An antibody Fv against the Klebsiella pilus assembly protein PilZ

The starting design is an antibody Fv that meets PilZ, a pilus assembly protein from Klebsiella, with its third heavy-chain loop and all three light-chain loops.

Target sequence: MVQRRRDPRFRLRHEHEFFCHGRHKNGENYLFEIKDISDGGCALMTRSPNLKFLSHNAILKNAILALAEYGEITVDLVIKNVVMVTLDDNEKSDSYYQISCQFKFRHLDNKKRIEKVLLDLIMEAKRKKRV

Starting design: VH: DVQLKQSGSSLVQPSQSLSVTCTVSGFSLSEYATHWVRQSPGKGLEWLGVILWDGEAHYNAAFISRLSITKDNSKSQVFFKMNSLQARDTAIYYCARPSQPDNPFTALAYWGQGTSVTVSS VL: DIQVTQTPSSLSASLGGKVTITCKTSQDINRLLAWYQHKPGKGPRLLIHYAKLKRPGIPSRFSGSGSGRDYSFSISNLEPEDIATYYCLQFQKFLTFGGGTKLEIK

This is the structural model for those sequences.
């Protein structure tokens, strides 16, 4: 299987406030913010990851994408990359970890639901540009 | 559609036991935990306990000595039993399901209709 | 055991006004906190989870915020239908409800 990104990413803004919640094998809850989303994956943000569970190709099973008014979508996440991102502006640095994930769907309905959410987000963004 | 349907209201004499059955549909008890919560006039909402998909139960420490939660996956039923009721146990008892499979401690998104329980004084 | 202290226990406010309710926890719960509305004769209604994320269909006048051990819930533009008791719930370790806040509109 060729693992490449084919779908455009939708970069989320502060007003979206989408989250990814799940539980690691050791019982620890995680809560990540969703930075961007596409049909095939997402980028997540956290300031305090448990890195031992986020190695390349690790799978976060039964993660919940909490997409505000669009509801919740269950998905498995395949971890592709974890990088520290530094936002250095005005001599004050802020940093977080960005986690790049691919979706693994157990049910085709959840893939269709993500596709619908992306369409709605794109259409909403286009309407706002028209003013 | 996710539904949790509870057995009807009860009037219980002091020191007697309460039994409530929660019958679920739209999901499997082998995938989701089921919680019990009560609402009383004096204390509001109180978490009582949970039964996990594998049958392991966890209880609020204040109730552990008199509370038993069991289930039958094939019947889609969860059974709540509380012993030694007193007047302060007068409350509405709810079963509830978390939002996620495989994670019992999430926000309780789906609730039963409630079972009103009155303990006579 | 995570303790939750919700304040105030009751509030009285005018229609169109704004109220704020707080929950403090005994340890960091990483925004794993929900807000519920509870009206007599009805089951609890989940309004907000993850401290600030509104459930589908919840009006924009409801909001939540906070992190660590300190969380806030606000209702602006109060309407008569907002008369209820409000609860926070921590779900980082087991579940613990706050003591509740009874809201009245004068």
């Amino acid at each position: 299987m060729v693992q490449r990104r084919r779908d455009p990413r939708f970069r989320l803004r502060h007003e979206h406030e989408f989250f990814c919640h799940g539980r690691h094998k050791n019982g620890e809850n995680y809560l990540f913010e969703i930075k961007d989303i596409s049909d095939g994956g997402c980028a997540l943000m956290t300031r305090s990851p448990n890195l031992k569970f986020l190695s390349h190709n690790a799978i976060l099973k039964n993660a919940i994408l909490a997409l505000a008014e669009y509801g919740e979508i269950t998905v498995d996440l395949v971890i592709k990359n974890v990088v520290m991102v530094t936002l250095d502006d005005n001599e004050k640095s802020d940093s977080y970890y960005q986690i790049s994930c691919q979706f693994k769907f157990r049910h085709l309905d959840n893939k269709k639901r993500i596709e619908k959410v992306l369409l709605d987000l794109i259409m909403e963004a286009k309407r706002k540009k028209r003013v | 559609d996710v539904q949790l349907k509870q057995s009807g209201s009860s009037l219980v004499q002091p020191s007697q036991s309460l039994s409530v059955t929660c019958t679920v549909s739209g999901f499997s008890l082998s995938e989701y935990a089921t919680h019990w919560v009560r609402q009383s006039p004096g204390k509001g909402l109180e978490w009582l306990g949970v039964i996990l998909w594998d049958g392991e139960a966890h209880y609020n420490a204040a109730f552990i000595s008199r509370l038993s939660i069991t289930k039958d996956n094939s019947k889609s039923q969860v059974f709540f039993k509380m012993n030694s009721l007193q007047a302060r146990d007068t409350a509405i008892y709810y079963c509830a399901r978390p939002s996620q499979p495989d994670n019992p401690f999430t926000a309780l998104a789906y609730w039963g209709q409630g079972t009103s329980v009155t303990v006579s004084s | 055991d995570i303790q939750v202290t919700q304040t105030p226990s009751s509030l009285s406010a005018s229609l169109g006004g704004k109220v704020t309710i707080t929950c403090k926890t005994s340890q960091d719960i990483n925004r794993l906190l929900a807000w519920y509305q509870h009206k007599p004769g009805k089951g609890p209604r989940l309004l907000i989870h993850y401290a600030k994320l509104k459930r589908p269909g919840i009006p924009s006048r409801f909001s939540g915020s906070g992190s660590g051990r300190d969380y806030s819930f606000s209702i602006s533009n109060l309407e008569p239908e907002d008369i209820a008791t409000y609860y926070c719930l921590q779900f980082q370790k087991f579940l613990t409800f706050g003591g509740g806040t009874k809201l009245e509109i004068k």

Binder residues are marked HC (heavy chain) or LC (light chain) and numbered sequentially along each chain; unmarked residues belong to PilZ. Every structure and binding outcome here is predicted rather than measured.

In CDR-L2, LC Y50 lies against F19, H21, L31 and A66, LC L53 sits beside it, and LC R55 forms a salt bridge with E72. CDR-L1 adds a salt bridge from LC R31 to E33, while CDR-L3 reaches H21 and N29. From CDR-H3, HC Q100 rests on I64, HC N103 on R23 and HC T106 on H21. Each candidate is made from the best design so far, called the parent.

1. The interaction made by the HC D102->S + HC T106->A candidate is predicted to lose strength against the parent. In the parent, HC D102 only grazes N62, while HC T106 leans on H21. The candidate cannot be placed reliably, so its contacts are unknown. Alanine may be too small to maintain the packing, but the two substitutions cannot be judged separately. Neither is kept.

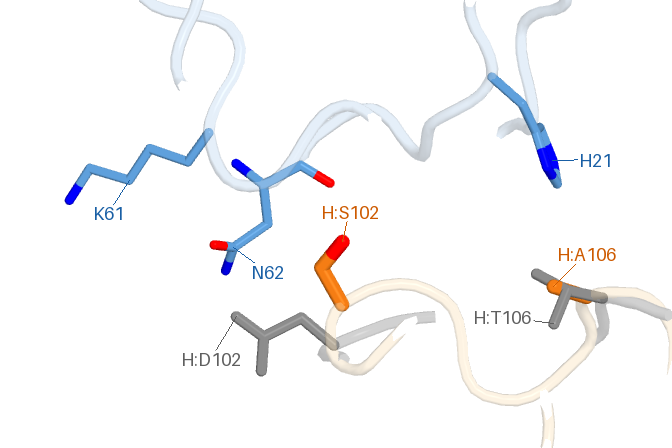
HC D102->S + HC T106->A laid onto the parent's pose, with old side chains in gray, new ones in orange, and target H21, K61 and N62 in blue. Each close-up shows one of several predicted models, with close polar atoms joined by dashes; some don't hold up in repeat predictions, and the text doesn't count them.

2. It seems that HC Q100->E, when placed in the parent, is unfavorable to predicted binding. The glutamine lies against I64, whereas the glutamate candidate has no dependable pose. The two side chains have nearly the same shape, so the likely cost is a charge beside a hydrophobic residue, or the loss of the amide's hydrogen-bond donor. Glutamine stays.

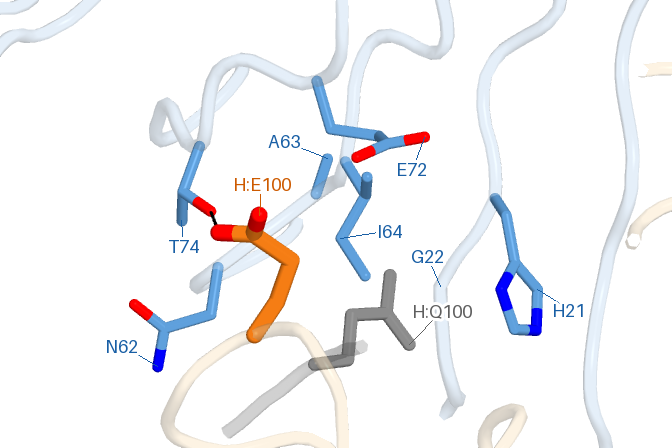
HC Q100->E, shown with target residues including I64, E72 and T74.

3. Predicted affinity class for HC S99->T: essentially unaltered. Serine and threonine both just brush E72 from this CDR-H3 position. The hydroxyl is preserved, and the extra methyl group apparently finds little to do. The parent is retained.

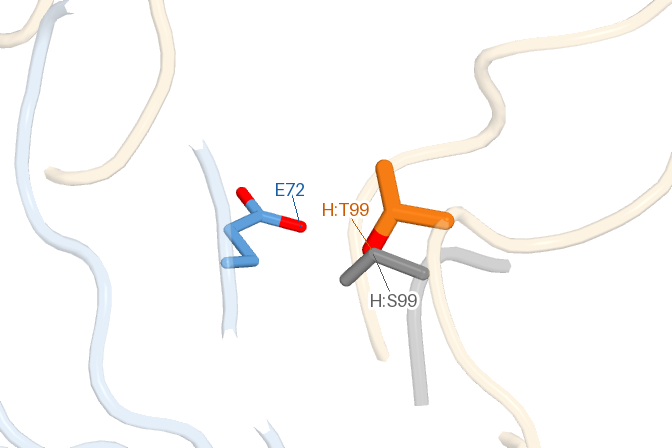
HC S99->T beside target E72.

4. The short version for LC Y50->D: much worse binding is expected. Tyrosine spreads its ring across F19, H21, L31 and A66 and hydrogen bonds to H21. With aspartate, no trustworthy arrangement emerges. A short, charged side chain is presumably a poor cover for this largely hydrophobic strand surface, and the substitution is dropped.

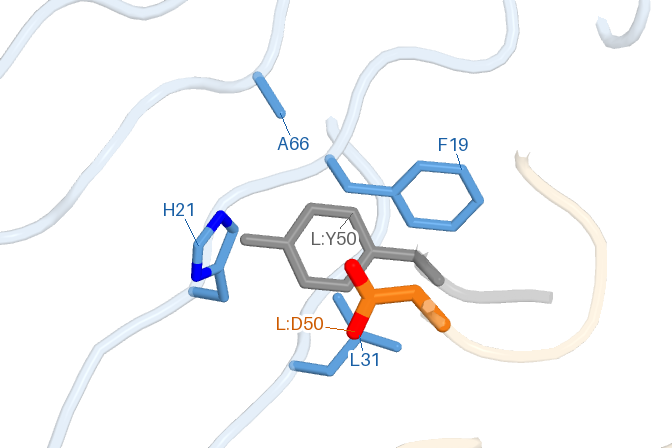
LC Y50->D among target F19, H21, L31 and A66.

5. The modelled interaction of the LC R31->V candidate loses strength against the parent. Arginine pairs with the negative charge of E33, and the valine candidate's placement is uncertain. Valine cannot form that salt bridge and may be too short to offer useful packing in exchange. The parent stands.

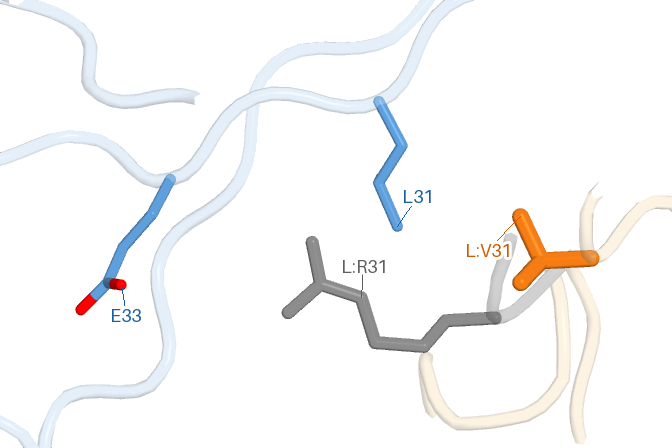
LC R31->V near target L31 and E33.

6. Placed in the parent, LC Y50->R seems highly unfavorable to computed binding. The tyrosine's fit against F19, H21 and their neighbors gives way to an unresolved pose. Arginine has length and hydrogen-bond donors, but no aromatic ring. With both charges faring badly, the trouble is unlikely to be the sign of the charge. Tyrosine remains.

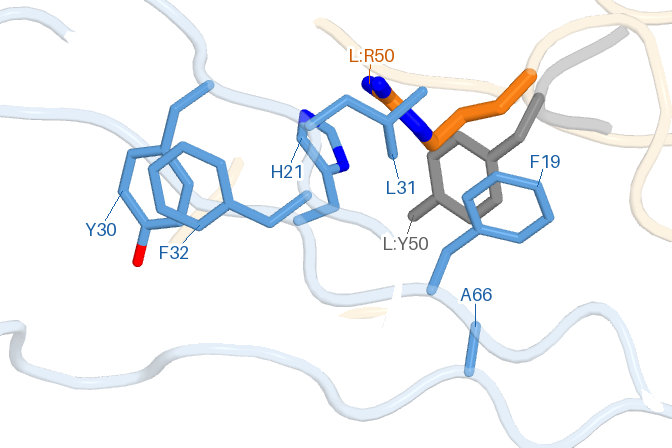
LC Y50->R laid onto the parent's pose, with target residues including F19, H21, L31 and A66.

7. Predicted affinity class for LC Y50->N: severely compromised. Again, no reliable contacts can be assigned in place of the tyrosine's. Asparagine is neutral and can hydrogen bond, so avoiding charge is not enough. Together, the three replacements suggest that the patch around F19 and H21 needs the ring's broad surface. This candidate is also set aside.

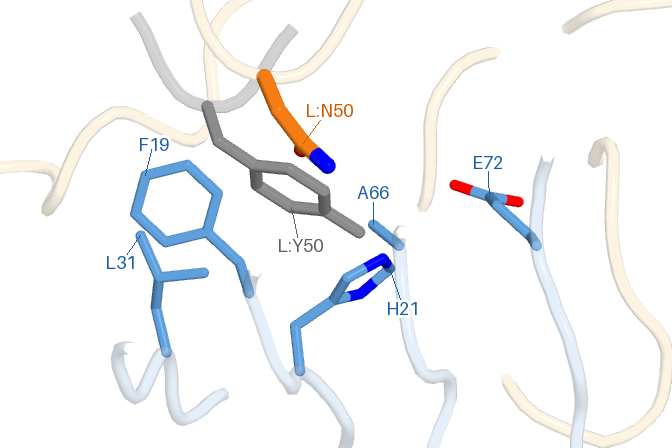
LC Y50->N with target F19, H21, L31, A66 and E72.

8. The short version for HC F105->R: the prediction is far worse binding. This CDR-H3 phenylalanine only skims H21 and N29, yet the arginine candidate finds no convincing pose. The direct contacts do not explain so large a loss. The ring may support the loop's shape, or the new charge may sit badly near R23. Phenylalanine is kept.

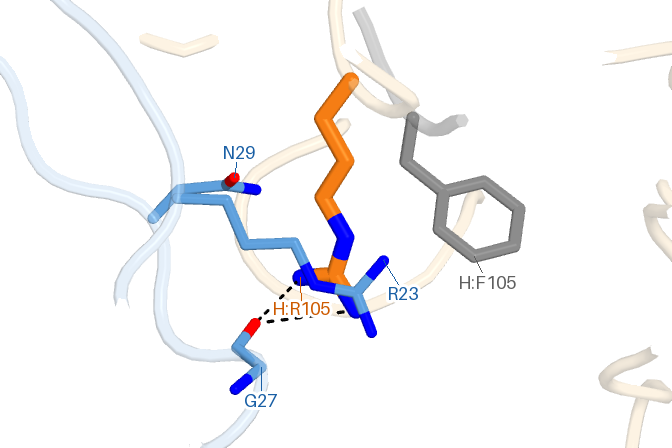
HC F105->R near target R23, G27 and N29.

9. The interaction made by the LC L32->M candidate is computed to be weaker than the parent's. From CDR-L1, leucine nestles against H21, N29 and L31; where methionine would lie is unclear. Both are hydrophobic, so the site may prefer a compact, branched shape to a longer, more flexible one. The parent is unchanged.

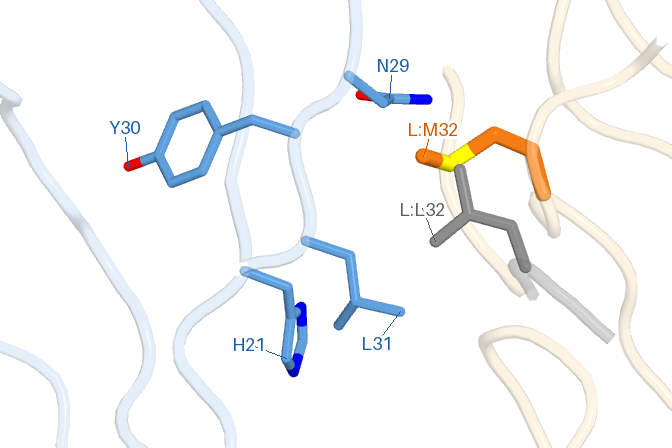
LC L32->M with target H21, N29, Y30 and L31.

10. It seems that LC N30->W + LC L53->F is unfavorable to predicted binding. In the parent, LC N30 hardly reaches L31, while LC L53 fits against F19, A66 and A68. The candidate has no well-defined position on the target. Larger rings could crowd the interface, though either substitution might be responsible. Both are discarded.

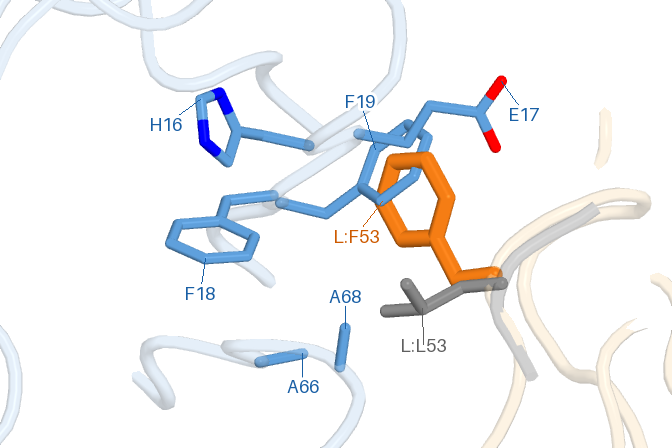
LC L53->F laid onto the parent's pose, with target residues including F19, A66 and A68.

11. Predicted affinity class for HC T106->L: greatly improved. Threonine rests on H21, whereas leucine reaches I64, a good hydrophobic match. Elsewhere in CDR-H3, HC Q100 gains hydrogen bonds to the backbone of E72 and T74, and HC P104 settles against R23. In exchange, LC L32 loses contact with L31, and LC F91 with H21. Leucine appears to seat the whole loop better, and this candidate becomes the parent.

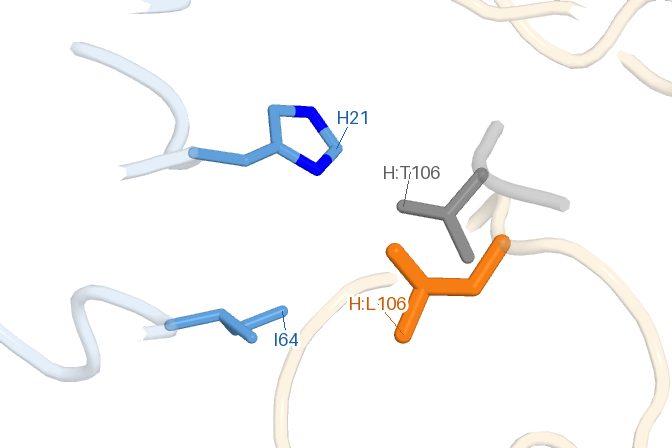
HC T106->L with target H21 and I64.

12. The short version for HC Q100->W + LC L53->I: much poorer binding is predicted. In the new parent, HC Q100 lies on I64 and E72 and hydrogen bonds to T74 and to the backbone of both E72 and T74. Tryptophan contacts H21 and E72 without those bonds, while LC I53 meets F19 in place of A66 and A68. The pose shifts, adding hydrogen bonds to N29 and the backbone of L31, but separating HC L106 from I64 and LC L32 from H21, and breaking a bond from HC S99 to E72. Unseating CDR-H3 is a plausible cause, although neither substitution is tested alone. Neither is carried forward.

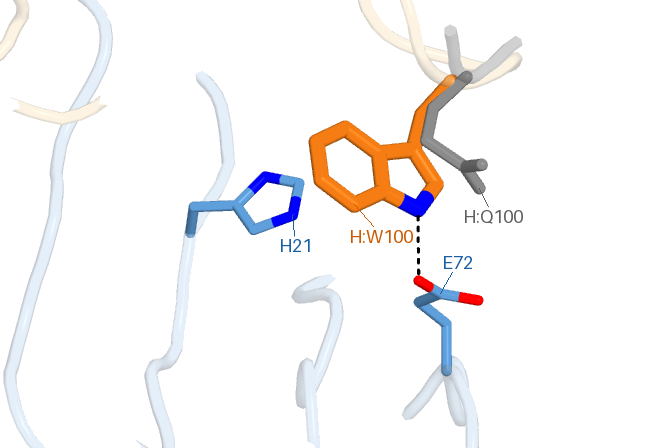
HC Q100->W near target H21 and E72, with the parent laid onto the candidate's pose.

13. The interaction made by the LC R31->I + LC Q92->N candidate gains predicted strength over the parent. By now LC R31 lies against L31 with no salt bridge to E33, and isoleucine covers both L31 and F19. Compared with the earlier valine, it is larger and has no ion pair to replace. In CDR-L3, LC N92 keeps the hydrogen bonds to N29 and adds one from its backbone to R23. HC P101 also meets T74, HC D102 bonds to N62, and the HC F105 backbone bonds to R23. Lost are the bonds from HC S99 to E72 and from HC Q100 to the T74 backbone, along with the contact between LC Y50 and L31. The credit belongs to the pair, and both enter the new parent.

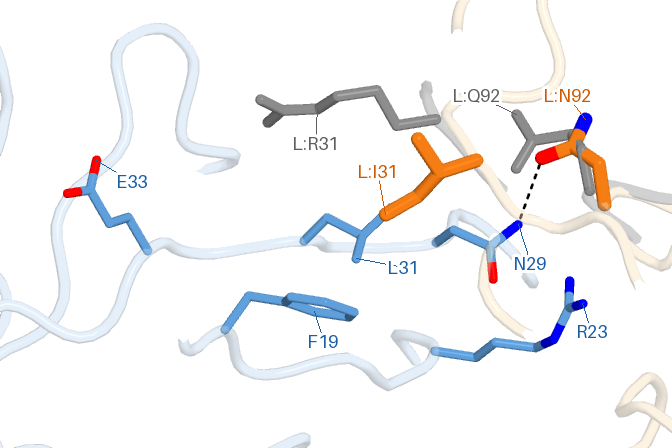
LC R31->I + LC Q92->N with target F19, R23, N29, L31 and E33.

14. It seems that HC D102->G, when placed in the parent, is favorable to modelled binding. Aspartate touches N62 and hydrogen bonds to it, while glycine scarcely reaches it, so the contacts do not account for the gain. Glycine may allow a more comfortable loop conformation, a freedom that the serine in candidate 1 would not offer. The substitution is kept.

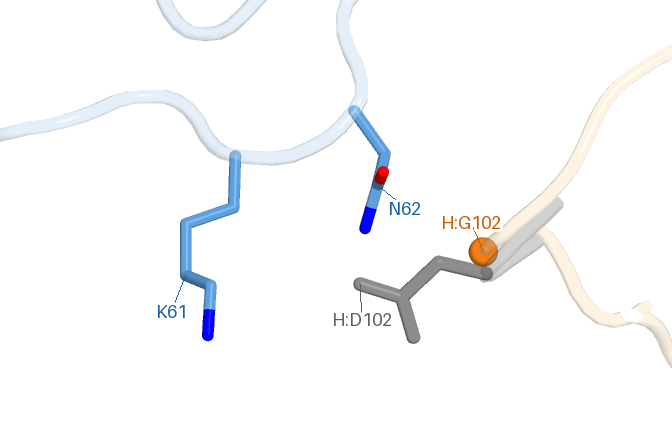
HC D102->G beside target K61 and N62.

The best design overall carries HC D102->G + HC T106->L + LC R31->I + LC Q92->N. It is predicted to bind far better than the starting design, and its interface is modelled with confidence.

Final design: VH: DVQLKQSGSSLVQPSQSLSVTCTVSGFSLSEYATHWVRQSPGKGLEWLGVILWDGEAHYNAAFISRLSITKDNSKSQVFFKMNSLQARDTAIYYCARPSQPGNPFLALAYWGQGTSVTVSS VL: DIQVTQTPSSLSASLGGKVTITCKTSQDINILLAWYQHKPGKGPRLLIHYAKLKRPGIPSRFSGSGSGRDYSFSISNLEPEDIATYYCLQFNKFLTFGGGTKLEIK

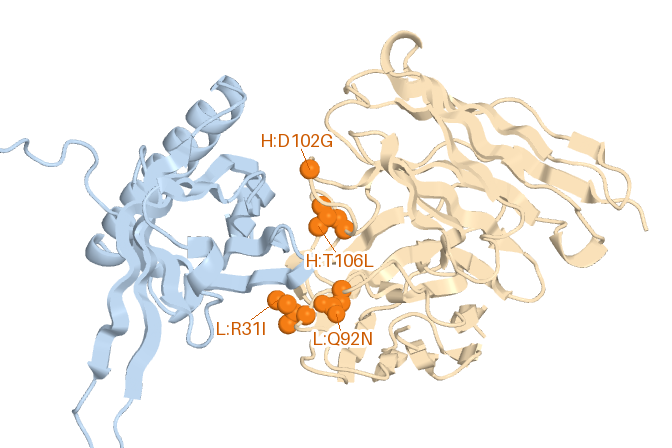
The whole final complex, with PilZ in pale blue, the binder in pale orange, and side chains that differ from the start as orange spheres.

What does PilZ want from a binder? The predictions favor hydrophobic cover over F19, H21 and L31, with an aromatic ring at LC Y50 flanked by branched side chains at LC I31, LC L32 and LC L53. At I64, they favor the aliphatic HC L106 alongside the neutral amide of HC Q100, which bonds to T74. In the same loop they prefer phenylalanine to arginine at HC 105, and glycine to aspartate at HC 102. Polar contacts surround this core: HC N103 and backbone groups of both CDR3 loops bond to R23, LC N92 bonds to N29, and the positive LC K52 and LC R55 pair with E17 and E72.

The predictions argue against charged or small polar residues at LC 50, a negative charge at HC 100 and methionine at LC 32. Bulky aromatics at HC 100, LC 30 and LC 53 also look unpromising, though that evidence comes only from paired substitutions.